# Designing a minibinder against a TNase-like domain

The target was a TNase-like domain-containing protein from *Robiginitomaculum* sp.

Target sequence: MAEVLRVVDGDTVAVRALIWPGHRVEVKVRLAGVNTPELFRPSCDQERALAHTAADFVQAHIGAEVELENVRFGKYAGRVVANIRTASGESLGDLLLSAGLAHKQNDRSGWCALVN

Starting binder: QNRIANYAAILAQSEDPEIRKKLGRPLAREFFKYLREEYPDISDARARRIVRRFRRMIREGGKEGETFEEFIRQ

Predicted starting complex, target first:
């Protein structure tokens, strides 16, 4: 069980995790298996808009407490990679995918529309 | 169990070395019990070697993307 501290972007949240024996540790959690539009350095205006939409979506759906599943080491200190399950039992990654706000990590599709 | 693996990854990635130092040994003790329960044929020597690696990982950090199962197999 982890308390949500803030949404960093669509695929990253900061949490305070309760670990055994009842201690709390702050880490950032990167959602496993998905990519959301880049908030910091978007490649186009569409990606910028979708990045804000994804972050707002996460803020609206994640709730105050979540369960972290299949936690693994992140790229940097202070980060882990995990699945996030909301208090209602929903996978945050699946919610983002269903809303069109994330792609699976092996999907090479971008966020910037090609001119038809 | 998945909880011990989750706690280990979270603890090892903590930027607070004092919490890693404080909780490393208690979590390693639980990990030893887990190894004995999940792998009943494991030798004491192998289990203790894995636990020493586990404690070092908590103190020094883990490998990016490494899962718990991958850690045990080494």
């Amino acid at each position: 069980m982890a308390e949500v501290l803030r949404v960093v972007d669509g695929d990253t949240v900061a949490v305070r995790a309760l670990i055994w024996p009842g201690h709390r540790v702050e880490v950032k959690v990167r959602l496993a298996g998905v990519n959301t539009p880049e908030l910091f350095r978007p490649s186009c205006d569409q990606e910028r808009a979708l990045a804000h939409t994804a972050a707002d979506f996460v803020q609206a759906h994640i709730g105050a407490e979540v369960e972290l599943e299949n936690v693994r080491f992140g790229k940097y200190a202070g980060r882990v990679v995990a699945n996030i399950r909301t208090a209602s039992g929903e996978s945050l990654g699946d919610l983002l995918l269903s809303a069109g706000l994330a792609h699976k990590q092996n999907d090479r599709s971008g966020w910037c529309a090609l001119v038809n | 169990q998945n909880r011990i693996a989750n706690y280990a990854a979270i603890l090892a990635q903590s930027e607070d070395p004092e919490i890693r130092k404080k909780l490393g040994r208690p979590l390693a003790r639980e990990f030893f019990k887990y190894l004995r329960e999940e792998y009943p044929d494991i030798s004491d020597a192998r289990a203790r070697r894995i636990v020493r690696r586990f404690r070092r990982m908590i103190r020094e950090g883990g490998k990016e993307g490494e899962t718990f199962e991958e850690f045990i197999r080494q």

All structures and mutation effects described here were computational predictions, not measurements.

## Helix 1 and the following loop

Design 1 introduced E15P into the loop after the binder's first helix, and predicted affinity was essentially unchanged. E15 had rested against target A77 and G78, whereas proline made no consistent contact. The glutamate's contacts therefore seemed to contribute little. The starting binder remained the parent sequence, to be replaced only when a mutation improved on it.

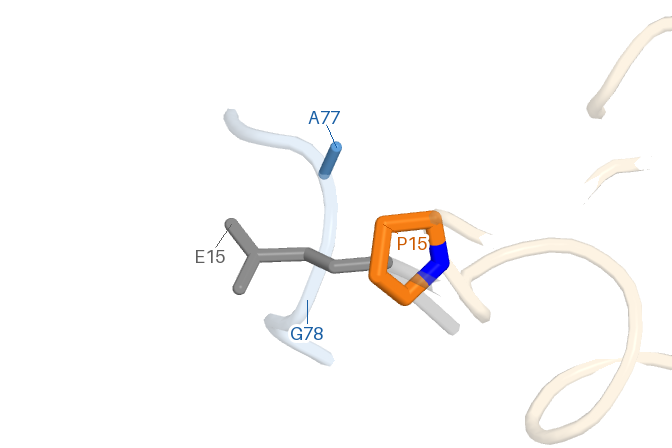
E15P beside target A77 and G78, with the old side chain in gray, the new one in orange and target residues in blue. Throughout, dashed lines are the polar contacts of just the one model drawn; the description keeps to bonds found in a majority of the models.

Design 2 placed an aromatic ring at the same position with E15Y, which was predicted to be harmless. Tyrosine lay against target A77 and G78 as glutamate had. These small residues probably offered a large ring little extra surface to cover.

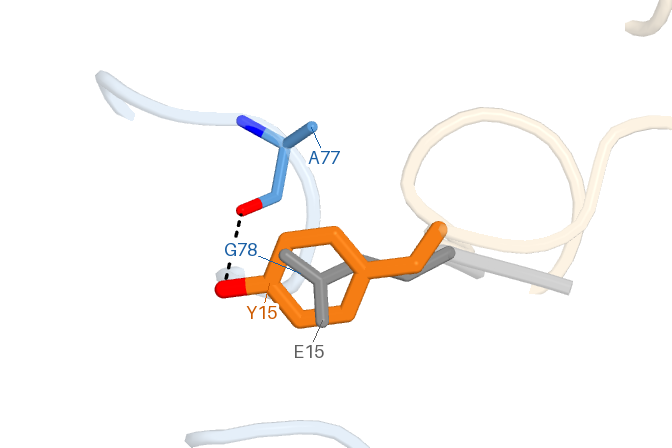
E15Y with target A77 and G78.

In design 3, the helix 1 mutation N6W was predicted to weaken binding. N6 had hydrogen-bonded to the backbone of target L68 and V71 while resting on V71. With tryptophan, the binder could no longer be placed reliably. A compact amide can both donate and accept hydrogen bonds, and the bulky indole was probably a poor substitute so close to the target's main chain.

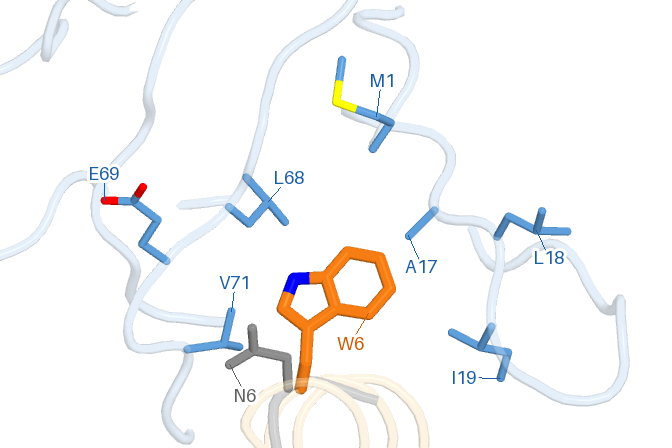
N6W among target residues including L68, E69 and V71.

Design 4 carried Q13H, near the end of helix 1, and predicted affinity decreased. Q13 had nestled against target F73, R79 and V80, hydrogen-bonding to the backbone of Y76 and R79 while its own backbone bonded to that of G78. The histidine complex was too uncertain to interpret. The shorter, stiffer side chain plausibly could not reproduce glutamine's reach into this target loop.

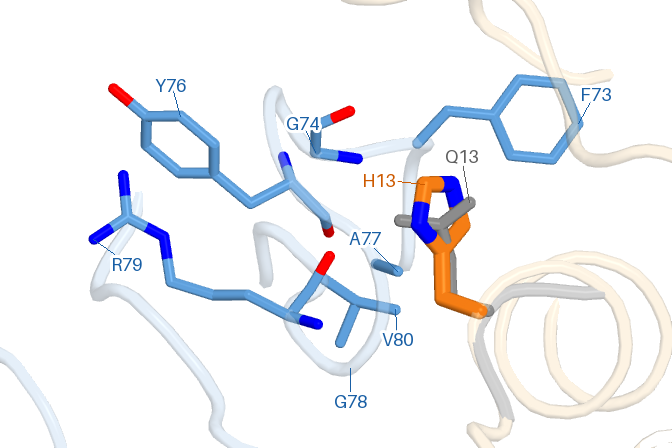
Q13H with target F73, Y76, G78, R79 and their neighbors.

## The patch around target W20

Design 5 made the mutation L23T in helix 2, with little effect on predicted binding. Leucine had touched target I19, P21 and H23, but the smaller threonine had no lasting partner. Binder A12 also lost its contact with target F73, and binder Q13 its packing against target R79. Meanwhile, binder L11 and F31 reached target W20 and binder E30 reached target H23, which may have offset the losses.

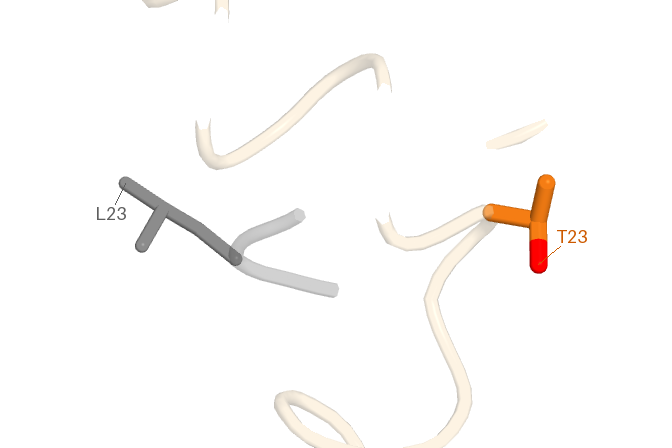
L23T, with the old binder overlaid on the new pose and no target residue near enough to draw.

E30M, farther along helix 2, was predicted to be neutral in design 6. Methionine kept the glutamate's contact with target W20 and added target H23. Binder L11 and Y34 also met W20, and binder Y7 hydrogen-bonded to the backbone of target I19. Why these additions brought no benefit was unclear.

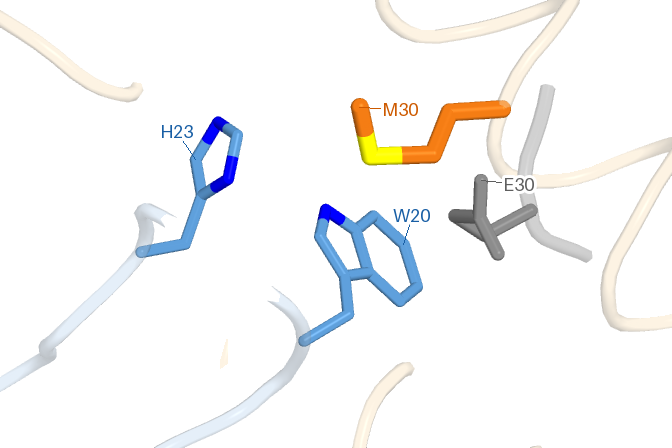
E30M with target W20 and H23, the old binder superimposed on the new pose.

Design 7 shortened the same side chain with E30S, and predicted affinity stayed about level. Serine hydrogen-bonded to target W20 and touched P21, while binder L11, F31 and Y34 gathered against W20. However, binder I10 lost target I19, and binder L23 lost target H23. Since charged, nonpolar and small polar residues fared alike, position 30 appeared permissive.

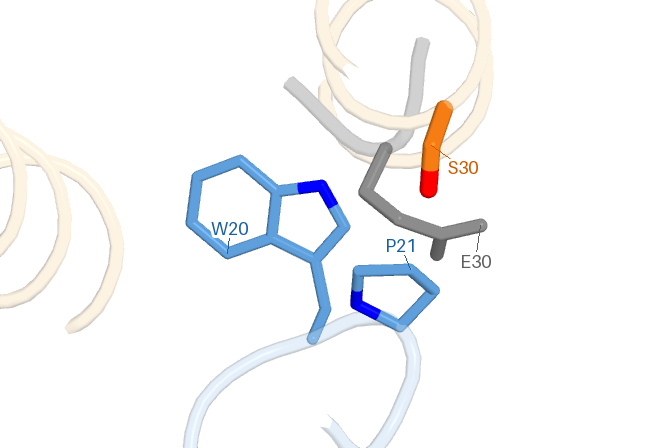
E30S with target W20 and P21, the old binder superimposed on the new pose.

Design 8 introduced Y7L in helix 1 and was predicted to strengthen binding. Tyrosine had contacted target I19 and W20, whereas leucine touched only I19. In helix 2, binder L23 and L27 now met target W20, and the binder's own I19 met target V25. Removing the large ring may have let helix 2 settle against this hydrophobic patch. The Y7L variant became the parent sequence.

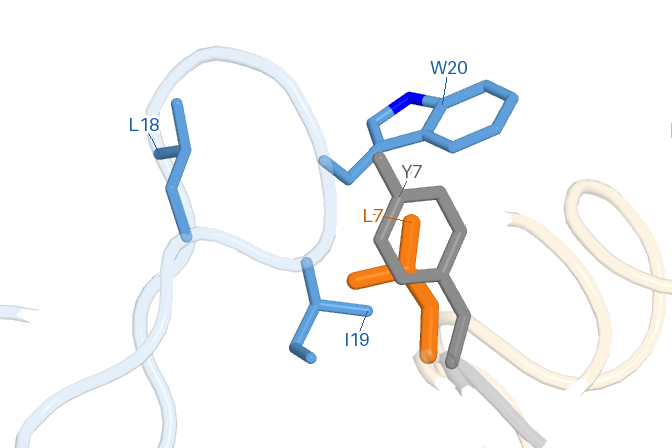
Y7L beside target L18, I19 and W20.

## The binding faces of helices 1 and 2

In design 9, N6A caused a steep decrease in predicted affinity. In the parent sequence, N6 lay against target V71 and hydrogen-bonded to its backbone. Alanine's side chain cannot form that bond, and no dependable binding arrangement emerged. With both a larger and a smaller replacement disfavored, the asparagine's particular shape and polarity appeared to matter.

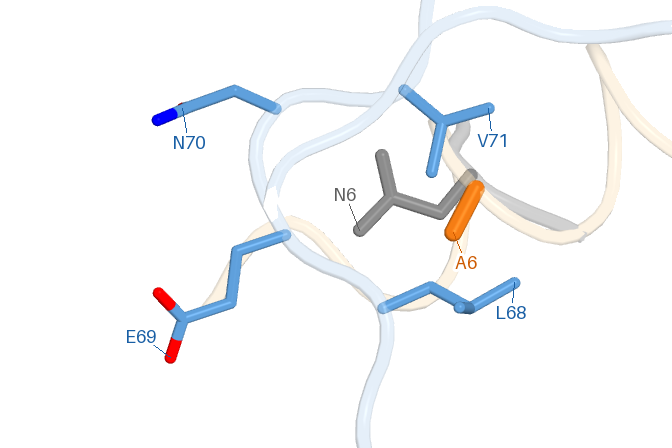
N6A beside target L68, E69, N70 and V71.

Design 10 removed a helix 1 side chain with L11G, a mutation predicted to be very harmful. L11 had only grazed target I19 and V25, yet the glycine variant had no well-defined position on the target. Such light contacts hardly explained the result. Glycine favors helices poorly and leaves a gap where leucine stood, so the binder's own fold may have suffered.

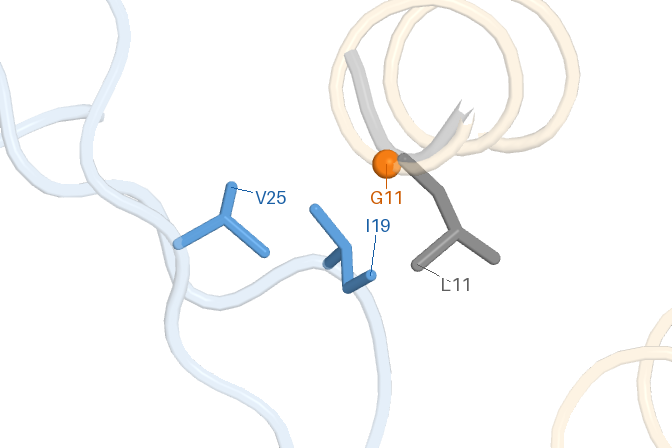
L11G with target I19 and V25.

Design 11 enlarged a helix 1 side chain with A9V, and predicted affinity increased greatly. Alanine had reached only target V71 in the parent sequence, while valine spanned V71, R72 and F73. Binder Q13 also gained a hydrogen bond to the backbone of target G74, although it stopped packing against R79. Valine's branch probably filled space along this target loop. The parent sequence now carried Y7L/A9V.

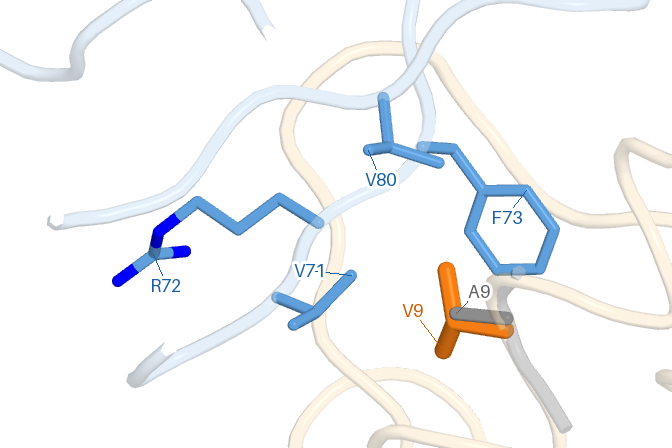
A9V with target V71, R72, F73 and V80.

The binder mutation I19Y, in helix 2, was predicted to be harmful in design 12. Tyrosine retained the isoleucine's contact with target V25 and added H23. Elsewhere, binder Q1 lost its contact with target E69 and its hydrogen bond to the N70 backbone, and binder S14 parted from target V25. Accommodating the ring may have shifted the binder at the expense of distant interactions.

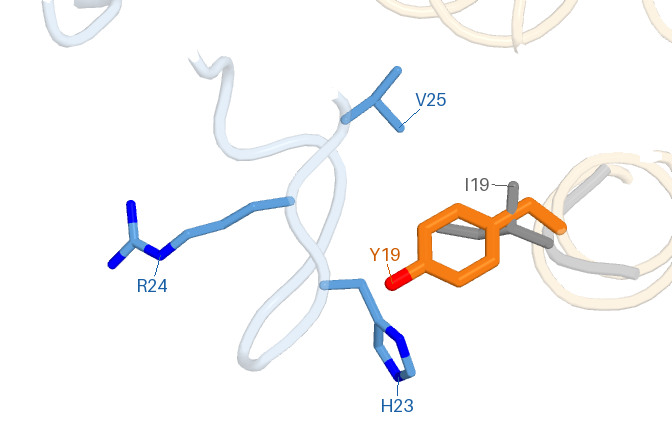
Binder I19Y beside target H23, R24 and V25.

Design 13 enlarged position 9 further with V9F, which was predicted to weaken binding. Phenylalanine covered target V71, R72 and F73 just as valine had, and binder I10 gained contact with V71. However, binder G65 lost its backbone hydrogen bond to target R72, binder E66 its main-chain pairing with target F73, and binder E70 its salt bridge to R72. The series suggested a size optimum: alanine left room unused, while phenylalanine crowded the binder's C-terminal segment away from the same target loop.

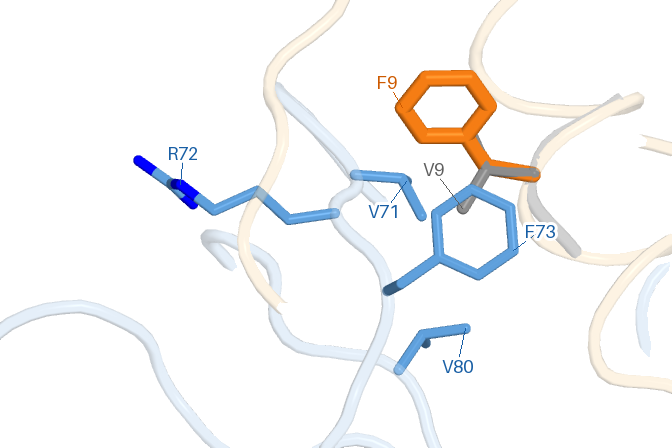
V9F with target V71, R72, F73 and V80.

## Loops and the periphery

Design 14 placed K63W in the loop after helix 3, and predicted affinity fell. Lysine had merely brushed target F73, and tryptophan leaned on it more fully. Yet binder G65 lost its backbone hydrogen bonds to target R72 and F73, and binder Q1 lost its bond to the target N70 backbone. The aromatic contact apparently did not repay the lost hydrogen bonding.

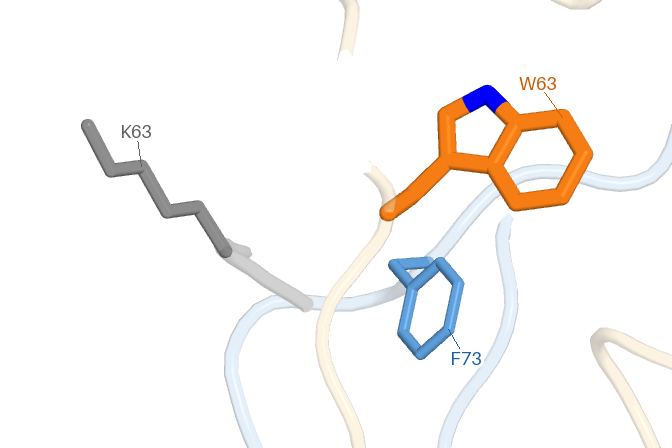
K63W with target F73, the old binder overlaid on the new pose.

In design 15, Q1Y at the binder's N terminus was predicted to weaken binding severely. Glutamine had lain against target E69 and hydrogen-bonded to the N70 backbone, whereas tyrosine found no stable partner. The bond from binder Q13 to target G74 also disappeared, as did the contact between binder S14 and target V25, suggesting a disturbance along helix 1.

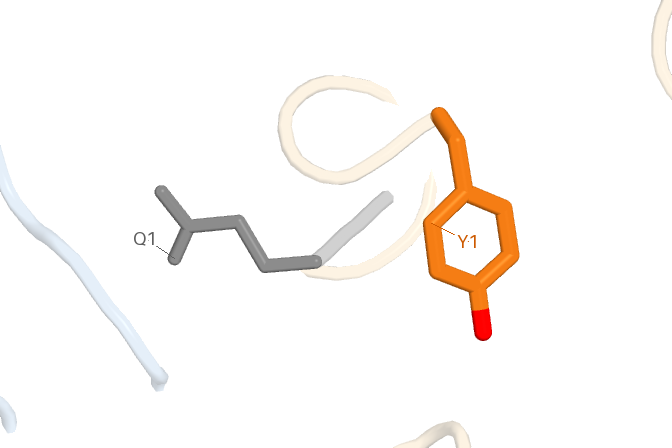
Q1Y, with the old binder overlaid on the new pose and no target residue within drawing range.

Design 16 tried Q1M, which decreased predicted affinity. Methionine resembles glutamine in length and flexibility but lacks its amide, and it held on to neither target E69 nor N70. Together, the two replacements suggested that hydrogen-bonding ability helped seat this end of the binder.

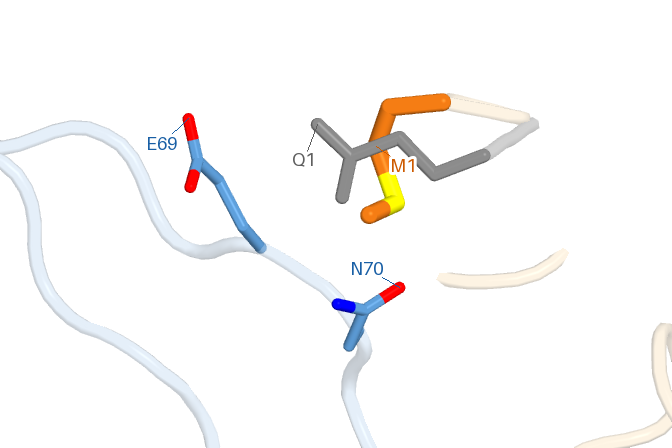
Q1M near target E69 and N70.

The helix 2 mutation K22R was predicted to be harmless in design 17. Arginine rested on target H23 as lysine had, consistent with one long, positively charged side chain standing in for another. The parent sequence kept K22.

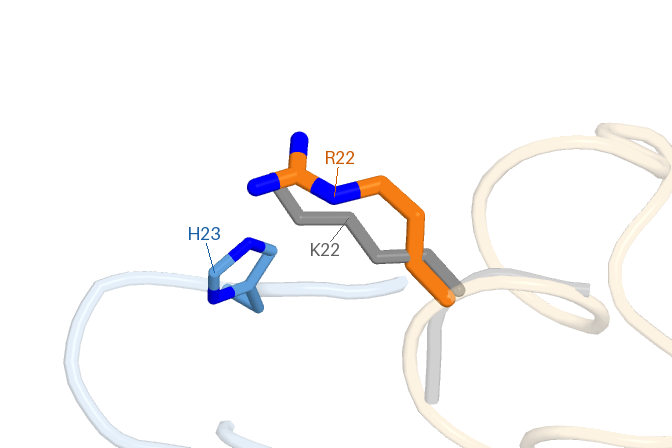
K22R beside target H23.

Design 18 revisited E15P, now on the Y7L/A9V background, and the mutation was predicted to be helpful. Proline only skimmed target A77 and G78, where glutamate had made fuller contact, and binder S14 lost target V25. The contacts thus did not explain the gain. Proline restricts the backbone and may have stabilized a loop shape that became useful only after the earlier mutations, which would fit its neutrality in design 1. E15P joined the parent sequence.

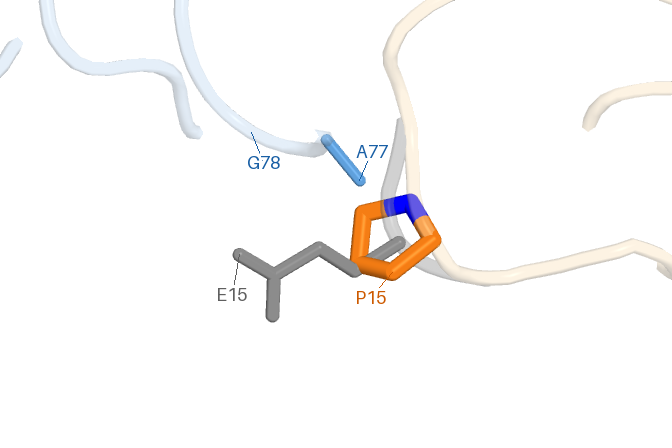
E15P with target A77 and G78.

Design 19 reversed a charge in helix 3 with R46E, leaving predicted affinity about the same. Neither residue made persistent contact with the target, which probably accounted for the tolerance. The mutation was not retained.

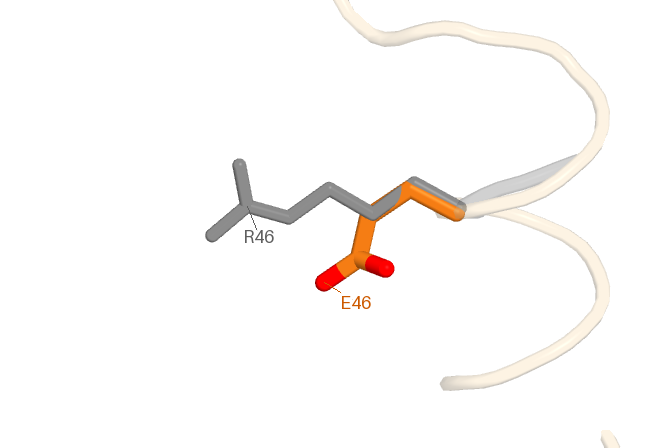
R46E, with no target residue close enough to show.

## The complete interface

The best design overall was Y7L/A9V/E15P. It was predicted to bind much more strongly than the starting binder, and its interface was modelled with confidence.

Final sequence: QNRIANLAVILAQSPDPEIRKKLGRPLAREFFKYLREEYPDISDARARRIVRRFRRMIREGGKEGETFEEFIRQ

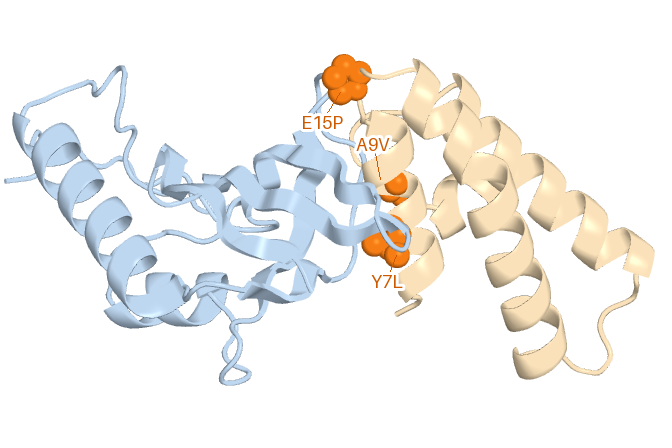
The final complex, with the target in pale blue, the binder in pale orange and the side chains changed by Y7L/A9V/E15P as orange spheres.

## What the target wants from a binder

The predictions favored a binder that engaged the backbone of the target segment from V71 to R79. Amide side chains suited this role at binder N6 and Q13, and glutamine was also preferred at position 1, beside target E69. Between N6 and Q13, position 9 did best with the modest, branched side chain of valine. Binder G65 and E66 added main-chain hydrogen bonds to the same segment, and binder E70 paired with target R72.

The hydrophobic strand surface formed by target A17, I19, W20, V25 and V27 was covered largely by aliphatic residues, including binder L7, I10, L11, L23 and L27. Leucine was favored over tyrosine at position 7. Proline was favored at position 15 once L7 and V9 were present, while positions 22, 23, 30 and 46 tolerated the replacements tried.

The predictions argued against replacing the amides at binder positions 1, 6 and 13, putting glycine at position 11, or adding large aromatic rings at positions 9, 19 and 63. Those rings maintained or extended local packing, but each came with lost hydrogen bonding elsewhere and lower predicted affinity.